Scientist: The target is a DUF6894 domain-containing protein from Rhizobiaceae: MPRYYFQIVERNAVLDDLDGADVASLAEARREAERAIREIAAEHLKIERKLELTSIQIRDEAGDVVASVTYDEAMDDILP

The starting nanobody, numbered sequentially along its chain, is: DVQLVESGGGLVQPGGSLRLSCAASGDISSINATGWYRQAPGKQRELVATITSGGDINYADSVKGRFTISRDNAKNTVYLQMNSLRPEDTAVYYCNAVTRPTSYVRVHYWGQGTLVTVSS

This is the structural model for those sequences.
């Protein structure tokens, strides 16, 4: 399985993924990033904290950004 | 988000002891593991010790037998007791917490670091 790294991009910071994950495909990695954004956003609403997240960048083992999933993209499927 | 605040660093003589504290706040129920890393000048950041939410503990070989990680769940605080300190333990020590929004995605949070200096 390919290994992908999910880098959290915030307004003023970047949180690196030290571990990565083996994911069947880039398409699946994109879906996982969307789900992660929704989980993070939901938790911030519950604790009434300002969401700093803007996107998740998906990197391959070479360190290249192969996809980027924005907050807006992750929310499009669940917002009217 | 998880916020981490380290304390307890300072200057100590070889053979001495220090106890580092890391207080966690924010989304603490989502934390899967907490630990300590350190970075000496000109060197890469390295793992020192970790403790999982289930209580599993791991140490770097260089600190085994000298350092002890522990957790106080009531205070949401993780401690690193450092005994028999050596000059090579001199570094900035960083608290780290890991959350897992999904089965594939882990998020690492870091404190600002606390300096430990071991010298005669």
């Amino acid at each position: 399985m390919p290994r992908y790294y999910f880098q959290i991009v915030e307004r003023n910071a970047v949180l690196d993924d030290l571990d990565g994950a083996d994911v069947a495909s880039l398409a699946e990695a994109r879906r996982e990033a969307e789900r992660a954004i929704r989980e993070i956003a939901a938790e911030h609403l519950k604790i009434e904290r300002k969401l700093e997240l803007t996107s998740i960048q998906i990197r391959d083992e070479a360190g290249d950004v192969v996809a980027s999933v924005t907050y807006d993209e992750a929310m499009d499927d669940i917002l009217p | 988000d998880v916020q981490l605040v380290e304390s307890g660093g300072g200057l100590v003589q070889p053979g001495g002891s220090l106890r580092l504290s890391c207080a966690a706040s924010g989304d603490i129920s989502s934390i899967n593991a907490t630990g300590w890393y350190r970075q000496a000048p000109g060197k890469q950041r390295e793992l020192v010790a970790t403790i999982t939410s289930g209580g599993d503990i791991n140490y770097a070989d260089s600190v085994k037998g000298r350092f002890t990680i522990s957790r106080d769940n009531a205070k949401n605080t993780v401690y690193l007791q450092m005994n028999s300190l050596r000059p090579e333990d001199t570094a900035v020590y960083y608290c780290n917490a890991v959350t897992r929004p999904t089965s594939y995605v882990r998020v690492h949070y870091w404190g600002q670091g606390t300096l430990v200096t071991v010298s005669s």

All structures here, and all verdicts on whether a mutation helps binding, are computed rather than measured.

What does G26W+Y109L do to the nanobody?

Colleague: Gly26 in CDR1 only grazes the target's Arg49, while Tyr109 in CDR3 rests against its Leu15. Predicted binding is greatly reduced, and no reliable pose emerges. Tryptophan may crowd a spot that had no side chain, or leucine may cover Leu15 less well.

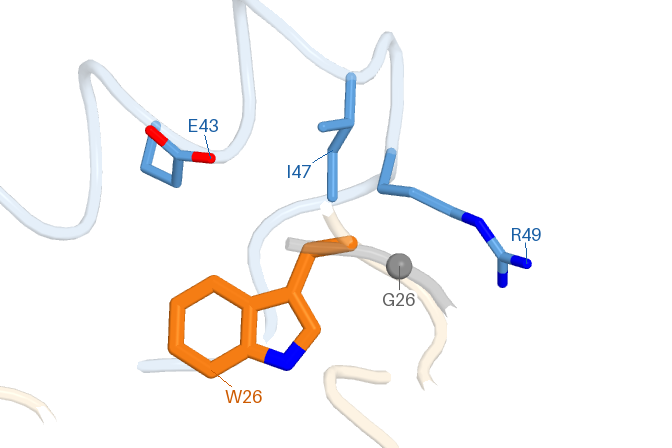
G26W near target Glu43, Ile47 and Arg49, with the old side chain gray, the new one orange and target residues blue. Each close-up shows one of several predicted models, with close polar atoms joined by dashes; the text goes by what most predictions agree on, which may be fewer bonds.

Scientist: How about P101H+R106H, both in CDR3?

Colleague: Pro101 lies against Ala36 and Ile40 on a target helix. Arg106 forms a salt bridge with the target's Asp19 and hydrogen-bonds to its Gly20 backbone. Predicted affinity falls, with no dependable pose. Histidine is shorter than arginine and mostly neutral, so it probably cannot sustain that salt bridge.

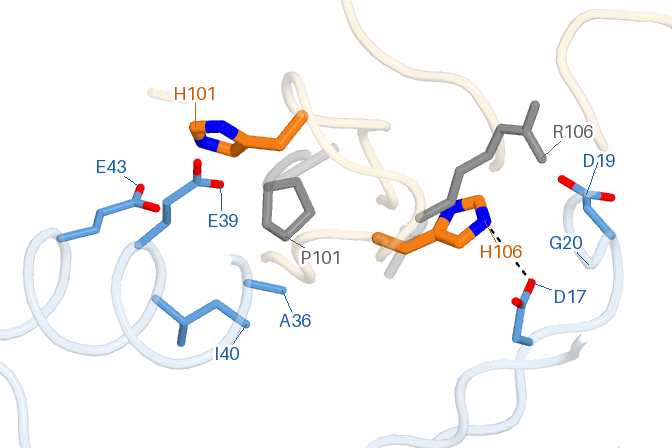
P101H+R106H with target Asp19, Gly20, Ala36 and Ile40.

Scientist: And V105M+Y109N?

Colleague: Val105 in CDR3 nestles against target Phe6 and Ala36, and Tyr109 covers target Leu15. Here predicted affinity falls steeply, and the placement becomes uncertain. Methionine may be too long for valine's spot, while polar asparagine is a poor partner for leucine.

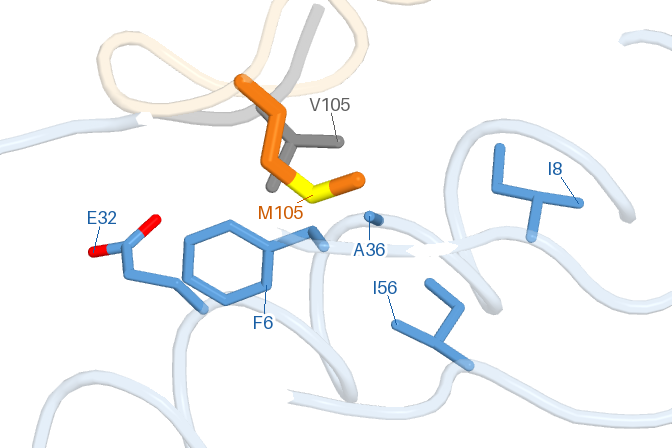
V105M with target Phe6, Ile8 and Ala36.

Scientist: What happens with P101Y+V107I?

Colleague: Pro101 contacts the target's Ala36 and Ile40, and Val107, also in CDR3, meets Ile8 on a target strand. Predicted binding is reduced. Both mutations add bulk, which might not fit, but there is no trustworthy pose to confirm that.

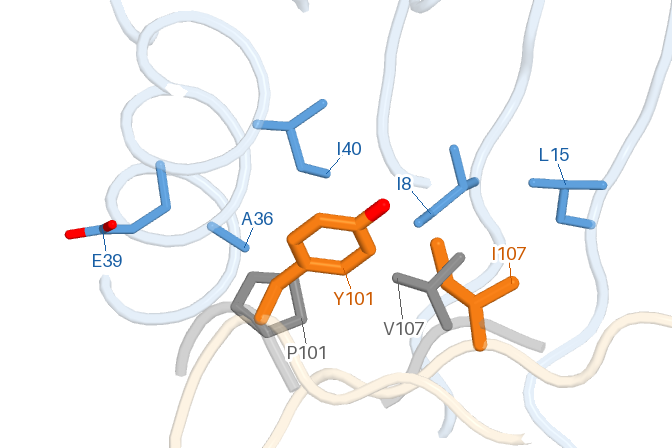
P101Y+V107I with target Ile8, Ala36 and Ile40.

Scientist: What about P101K+Y104A?

Colleague: Pro101 sits on the same helix patch, and Tyr104 in CDR3 spreads over target Ala21, Val23 and Glu32. Predicted binding is improved, and this variant becomes the working design. Lys101 keeps the packing on Ala36 and Ile40 and adds a salt bridge to target Glu43. Ala104 settles against target Phe6 and Glu32. The binder's Ser103 gains a hydrogen bond to Glu32, though its Gln3 loses one to target Arg49. Lysine plausibly offers both a greasy stem and a charged tip, and alanine may let the loop sit closer, but their shares cannot be separated.

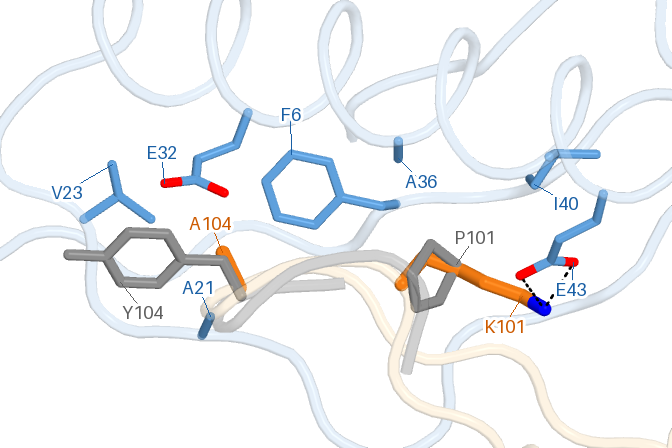
P101K+Y104A with target Phe6, Glu32, Ala36, Ile40 and Glu43.

Scientist: From there, what does T102S+S103E+H108W do in CDR3?

Colleague: Thr102 and Ser103 hydrogen-bond to target Glu32, with Thr102 also touching its Arg35 and Ala36. His108 leans on target Leu18 and Asp19 and hydrogen-bonds to the latter. Predicted affinity rises, so all three are carried forward. Ser102 now bonds to the backbone of Glu32 as well, and binder residues 103 and 104 bond to Glu32 through their own backbones. Trp108 covers Leu18 and Asp19 and hydrogen-bonds to target Asp17. A snugger loop and a broader ring may outweigh the drawbacks: Glu103 brings a like charge near Glu32, and the binder's Arg106 stops packing on Asp19.

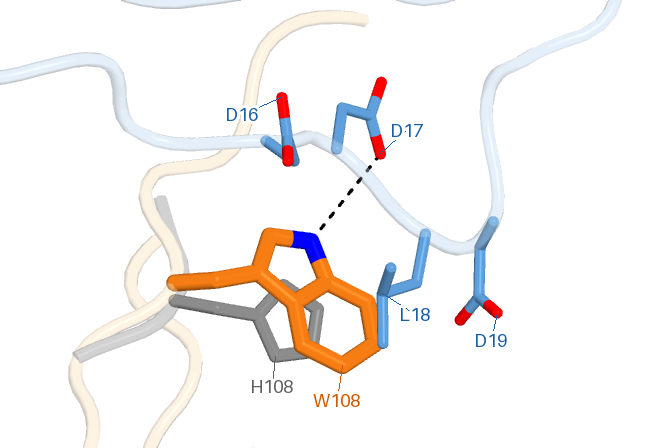
H108W with target Asp17, Leu18 and Asp19.

Scientist: How does S102F+A104G+W108V fare?

Colleague: Ser102 and Ala104 hold the target's Glu32, Ala104 also touches its Phe6, and Trp108 lies on its Asp17 to Asp19 loop. Predicted binding is sharply reduced, without a credible pose. Phenylalanine lacks serine's hydroxyl, glycine loosens the backbone and valine offers less surface, so any of them could be responsible.

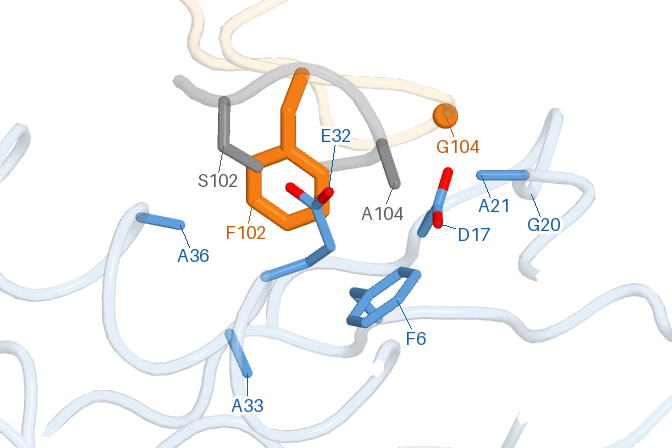
S102F+A104G with target Phe6, Glu32 and Ala36.

Scientist: And K101R+V105K?

Colleague: Lys101 pairs with target Glu43, while Val105 contacts target Phe6, Glu32 and Ala36. There is a large fall in predicted affinity, and no pose is convincing. Arginine keeps the charge, so I suspect Lys105, which would push a long, charged side chain into a largely nonpolar spot.

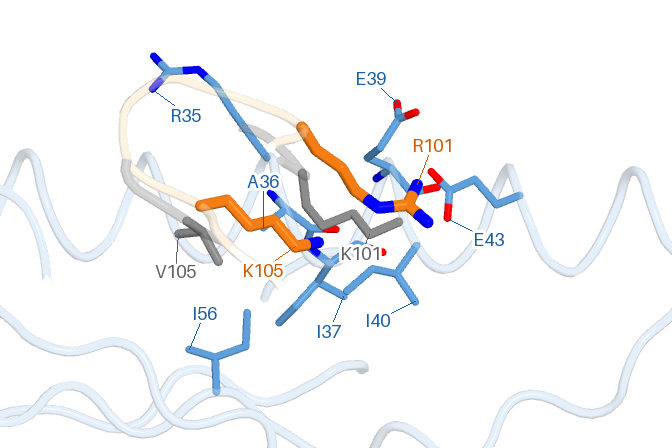
K101R+V105K laid onto the earlier design's pose, with target Ala36, Glu39, Ile40 and Glu43.

Scientist: What about three tyrosines, E103Y+V105Y+R106Y?

Colleague: Glu103 bonds through its backbone to target Glu32, Val105 sits against target Phe6 and Ala36, and Arg106 now only skims target Phe6, Gly20 and Ala21. Predicted binding is heavily reduced, and the binder cannot be placed reliably. The rings may overcrowd the loop, especially at 105.

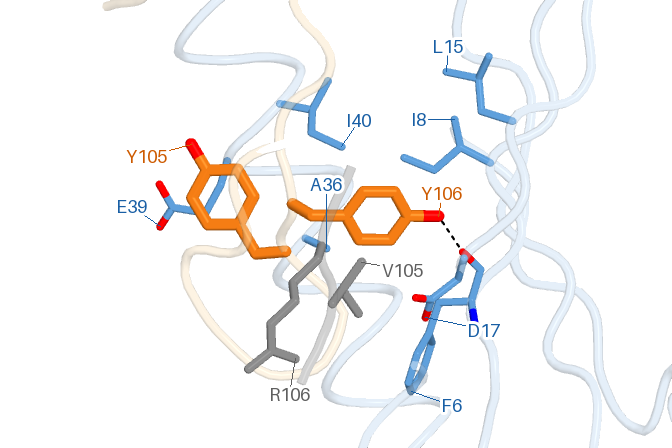
V105Y+R106Y with target Phe6, Asp17 and Ala36.

Scientist: What comes of R106K+V107S?

Colleague: Arg106 makes only glancing contact, and Val107 rests on target Ile8. Predicted affinity falls. Lys106 forms a salt bridge with target Asp19, but Ser107 hardly reaches Ile8, and the binder's Lys101 no longer packs against target Glu43. The lost nonpolar contact at 107 probably costs more than the charge pair returns.

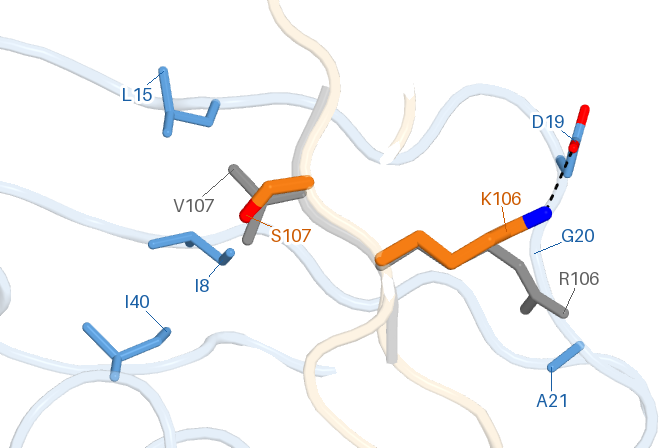
R106K+V107S with target Ile8, Asp19 and Gly20.

Scientist: And S102T+A104I+R106I?

Colleague: Ser102 and Ala104 hydrogen-bond to target Glu32, while Arg106 is loosely engaged. Predicted binding is reduced by a wide margin, with no settled pose. Threonine was accommodated at 102 in earlier designs, so the isoleucines are likelier causes: one adds branched bulk by target Phe6, and the other removes a positive charge near an acidic loop.

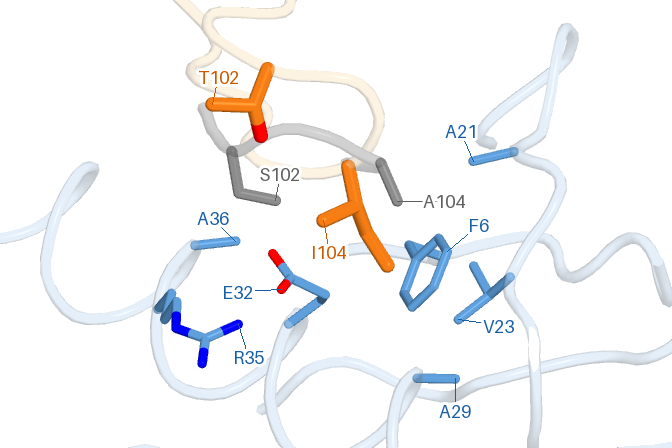
S102T+A104I with target Phe6, Glu32, Arg35 and Ala36.

Scientist: How about T99V+R106K?

Colleague: Thr99 in CDR3 has no lasting contact with the target, and Arg106 just brushes it. Predicted affinity rises, making this the working design. Lys106 forms a salt bridge with target Asp17 and a hydrogen bond to the target's Gly20 backbone, this time with the binder's Val107 intact. That is a plausible source of the gain. Val99 stays off the target, though it could help by shaping the loop.

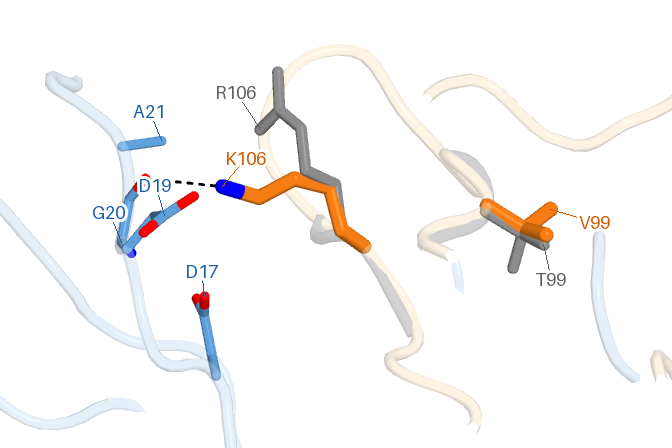
T99V+R106K with target Asp17, Asp19 and Gly20.

Scientist: What does E103F+A104D do on that background?

Colleague: Both old residues bond to target Glu32 through their backbones, and Ala104 also packs against it and target Phe6. Predicted affinity falls a long way, and the pose is unresolved. Aspartate would put a negative charge between an aromatic ring and another acid, which seems unfavorable, though Phe103 may contribute.

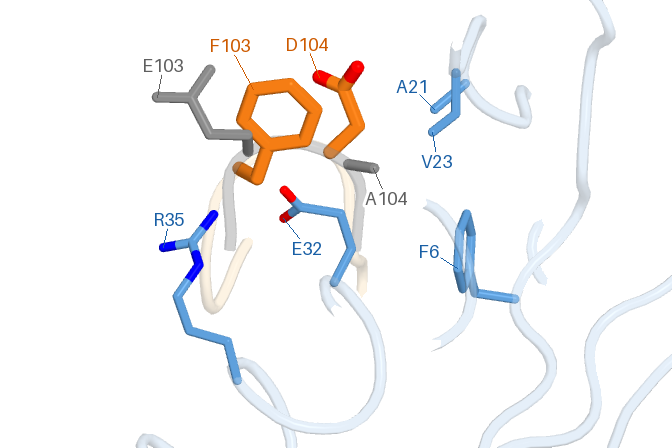
E103F+A104D with target Phe6, Val23 and Glu32.

Scientist: And A104L+K106Q+V107L?

Colleague: Ala104 touches target Phe6 and Glu32, Lys106 pairs with target Asp17, and Val107 meets target Ile8. Predicted binding is much reduced, with no believable pose. Glutamine cannot form the salt bridge, and the leucines may not fit the loop's present arrangement.

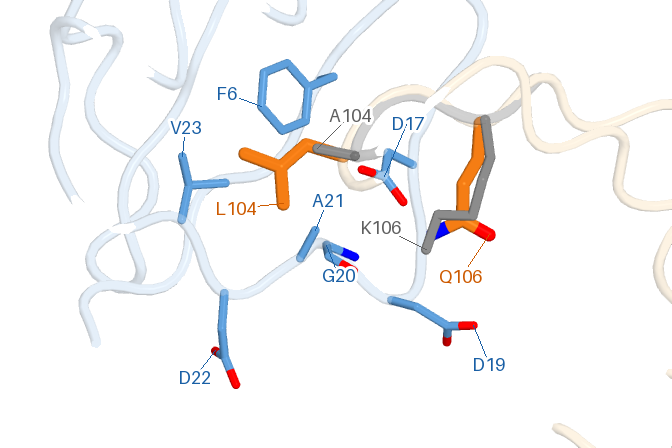
A104L+K106Q laid onto the earlier design's pose, with target Phe6, Asp17 and Gly20.

Scientist: What happens with S102D+A104N?

Colleague: Ser102 and Ala104 both anchor the loop on target Glu32. The fall in predicted affinity is large, and no firm pose appears. Asp102 would replace a hydrogen-bond donor with a charge that repels Glu32, and Asn104 would bring a polar group up to target Phe6.

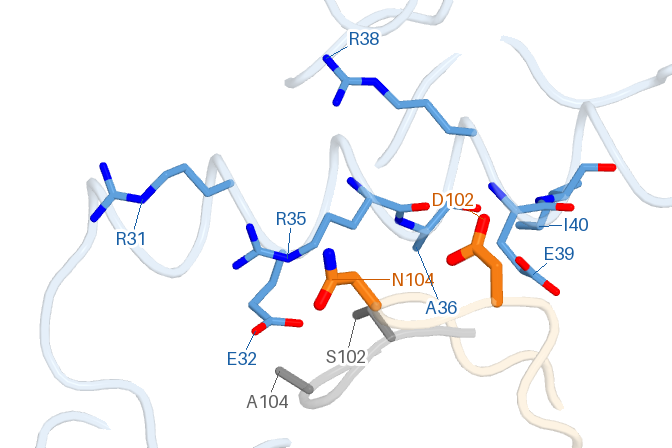
S102D+A104N laid onto the earlier design's pose, with target Glu32, Arg35 and Ala36.

Scientist: How does K101G+S102N+W108T turn out?

Colleague: Lys101 reaches target Glu43, Ser102 bonds to target Glu32, and Trp108 covers target Asp17, Leu18 and Asp19. Predicted binding is severely reduced, leaving the placement in doubt. Glycine gives up the salt bridge and its packing, and threonine cannot match tryptophan's surface, so several anchors probably weaken together.

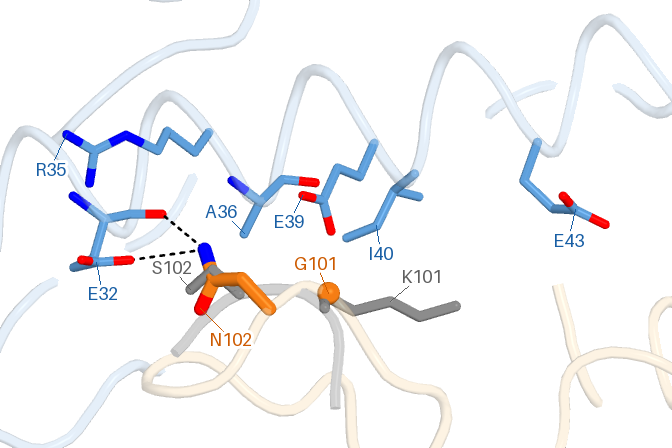
K101G+S102N with target Glu32, Ala36, Ile40 and Glu43.

Scientist: And K106Y+W108K?

Colleague: Lys106 engages target Asp17 and Gly20, and Trp108 lies along that same target loop. Predicted affinity falls substantially. Lys108 makes a salt bridge with target Asp19, but Tyr106 finds no stable contact, and the binder's framework residues Tyr37 and Trp110 both lose target Leu18. Relocating the charge apparently cannot make up for the lost packing around that leucine.

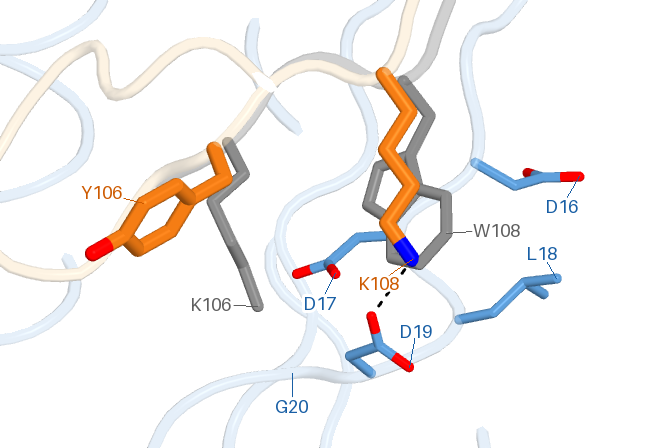
K106Y+W108K with target Asp17, Leu18, Asp19 and Gly20.

Scientist: Which design is best overall?

Colleague: The working design, carrying T99V+P101K+T102S+S103E+Y104A+R106K+H108W. Its predicted binding is greatly improved over the start, although the modelled interface is only moderately confident. Its sequence is: DVQLVESGGGLVQPGGSLRLSCAASGDISSINATGWYRQAPGKQRELVATITSGGDINYADSVKGRFTISRDNAKNTVYLQMNSLRPEDTAVYYCNAVVRKSEAVKVWYWGQGTLVTVSS

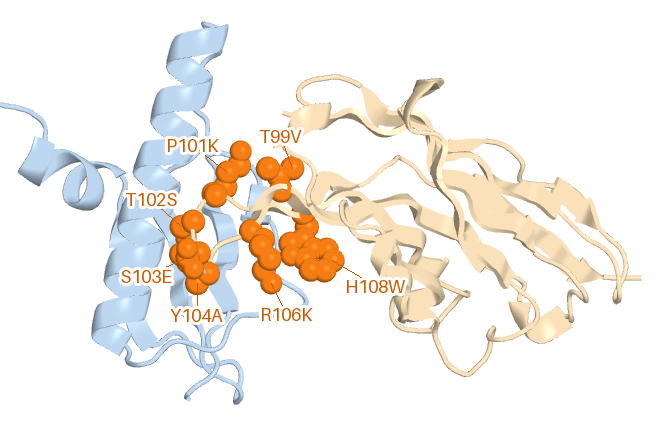
The whole final complex, with the target pale blue, the binder pale orange and side chains that differ from the start as orange spheres.

Scientist: So what does this target want from a binder?

Colleague: The predictions favor a CDR3 that puts compact nonpolar side chains on the target's hydrophobic patch and positive charges on the acids around it. The binder's Ala104 and Val105 meet target Phe6, and its Val107 meets target Ile8. Lysine at 101 lies across the target's Ala36 and Ile40 to reach Glu43, and lysine at 106 pairs with target Asp17. A small hydroxyl side chain at 102 holds target Glu32, helped by the binder's backbone at 103 and 104. A broad aromatic at 108 covers the target's Asp17 to Asp19 loop, with the framework's Tyr37 and Trp110 joining it on Leu18.

They disfavor bulk or charge at 105, a small polar residue at 107, acids at 102 or 104, and giving up either lysine or Trp108. Once the loop has settled around Ala104, every replacement there, larger or smaller, comes with reduced predicted binding. Since the mutations all come in combination, these preferences are inferences rather than isolated effects.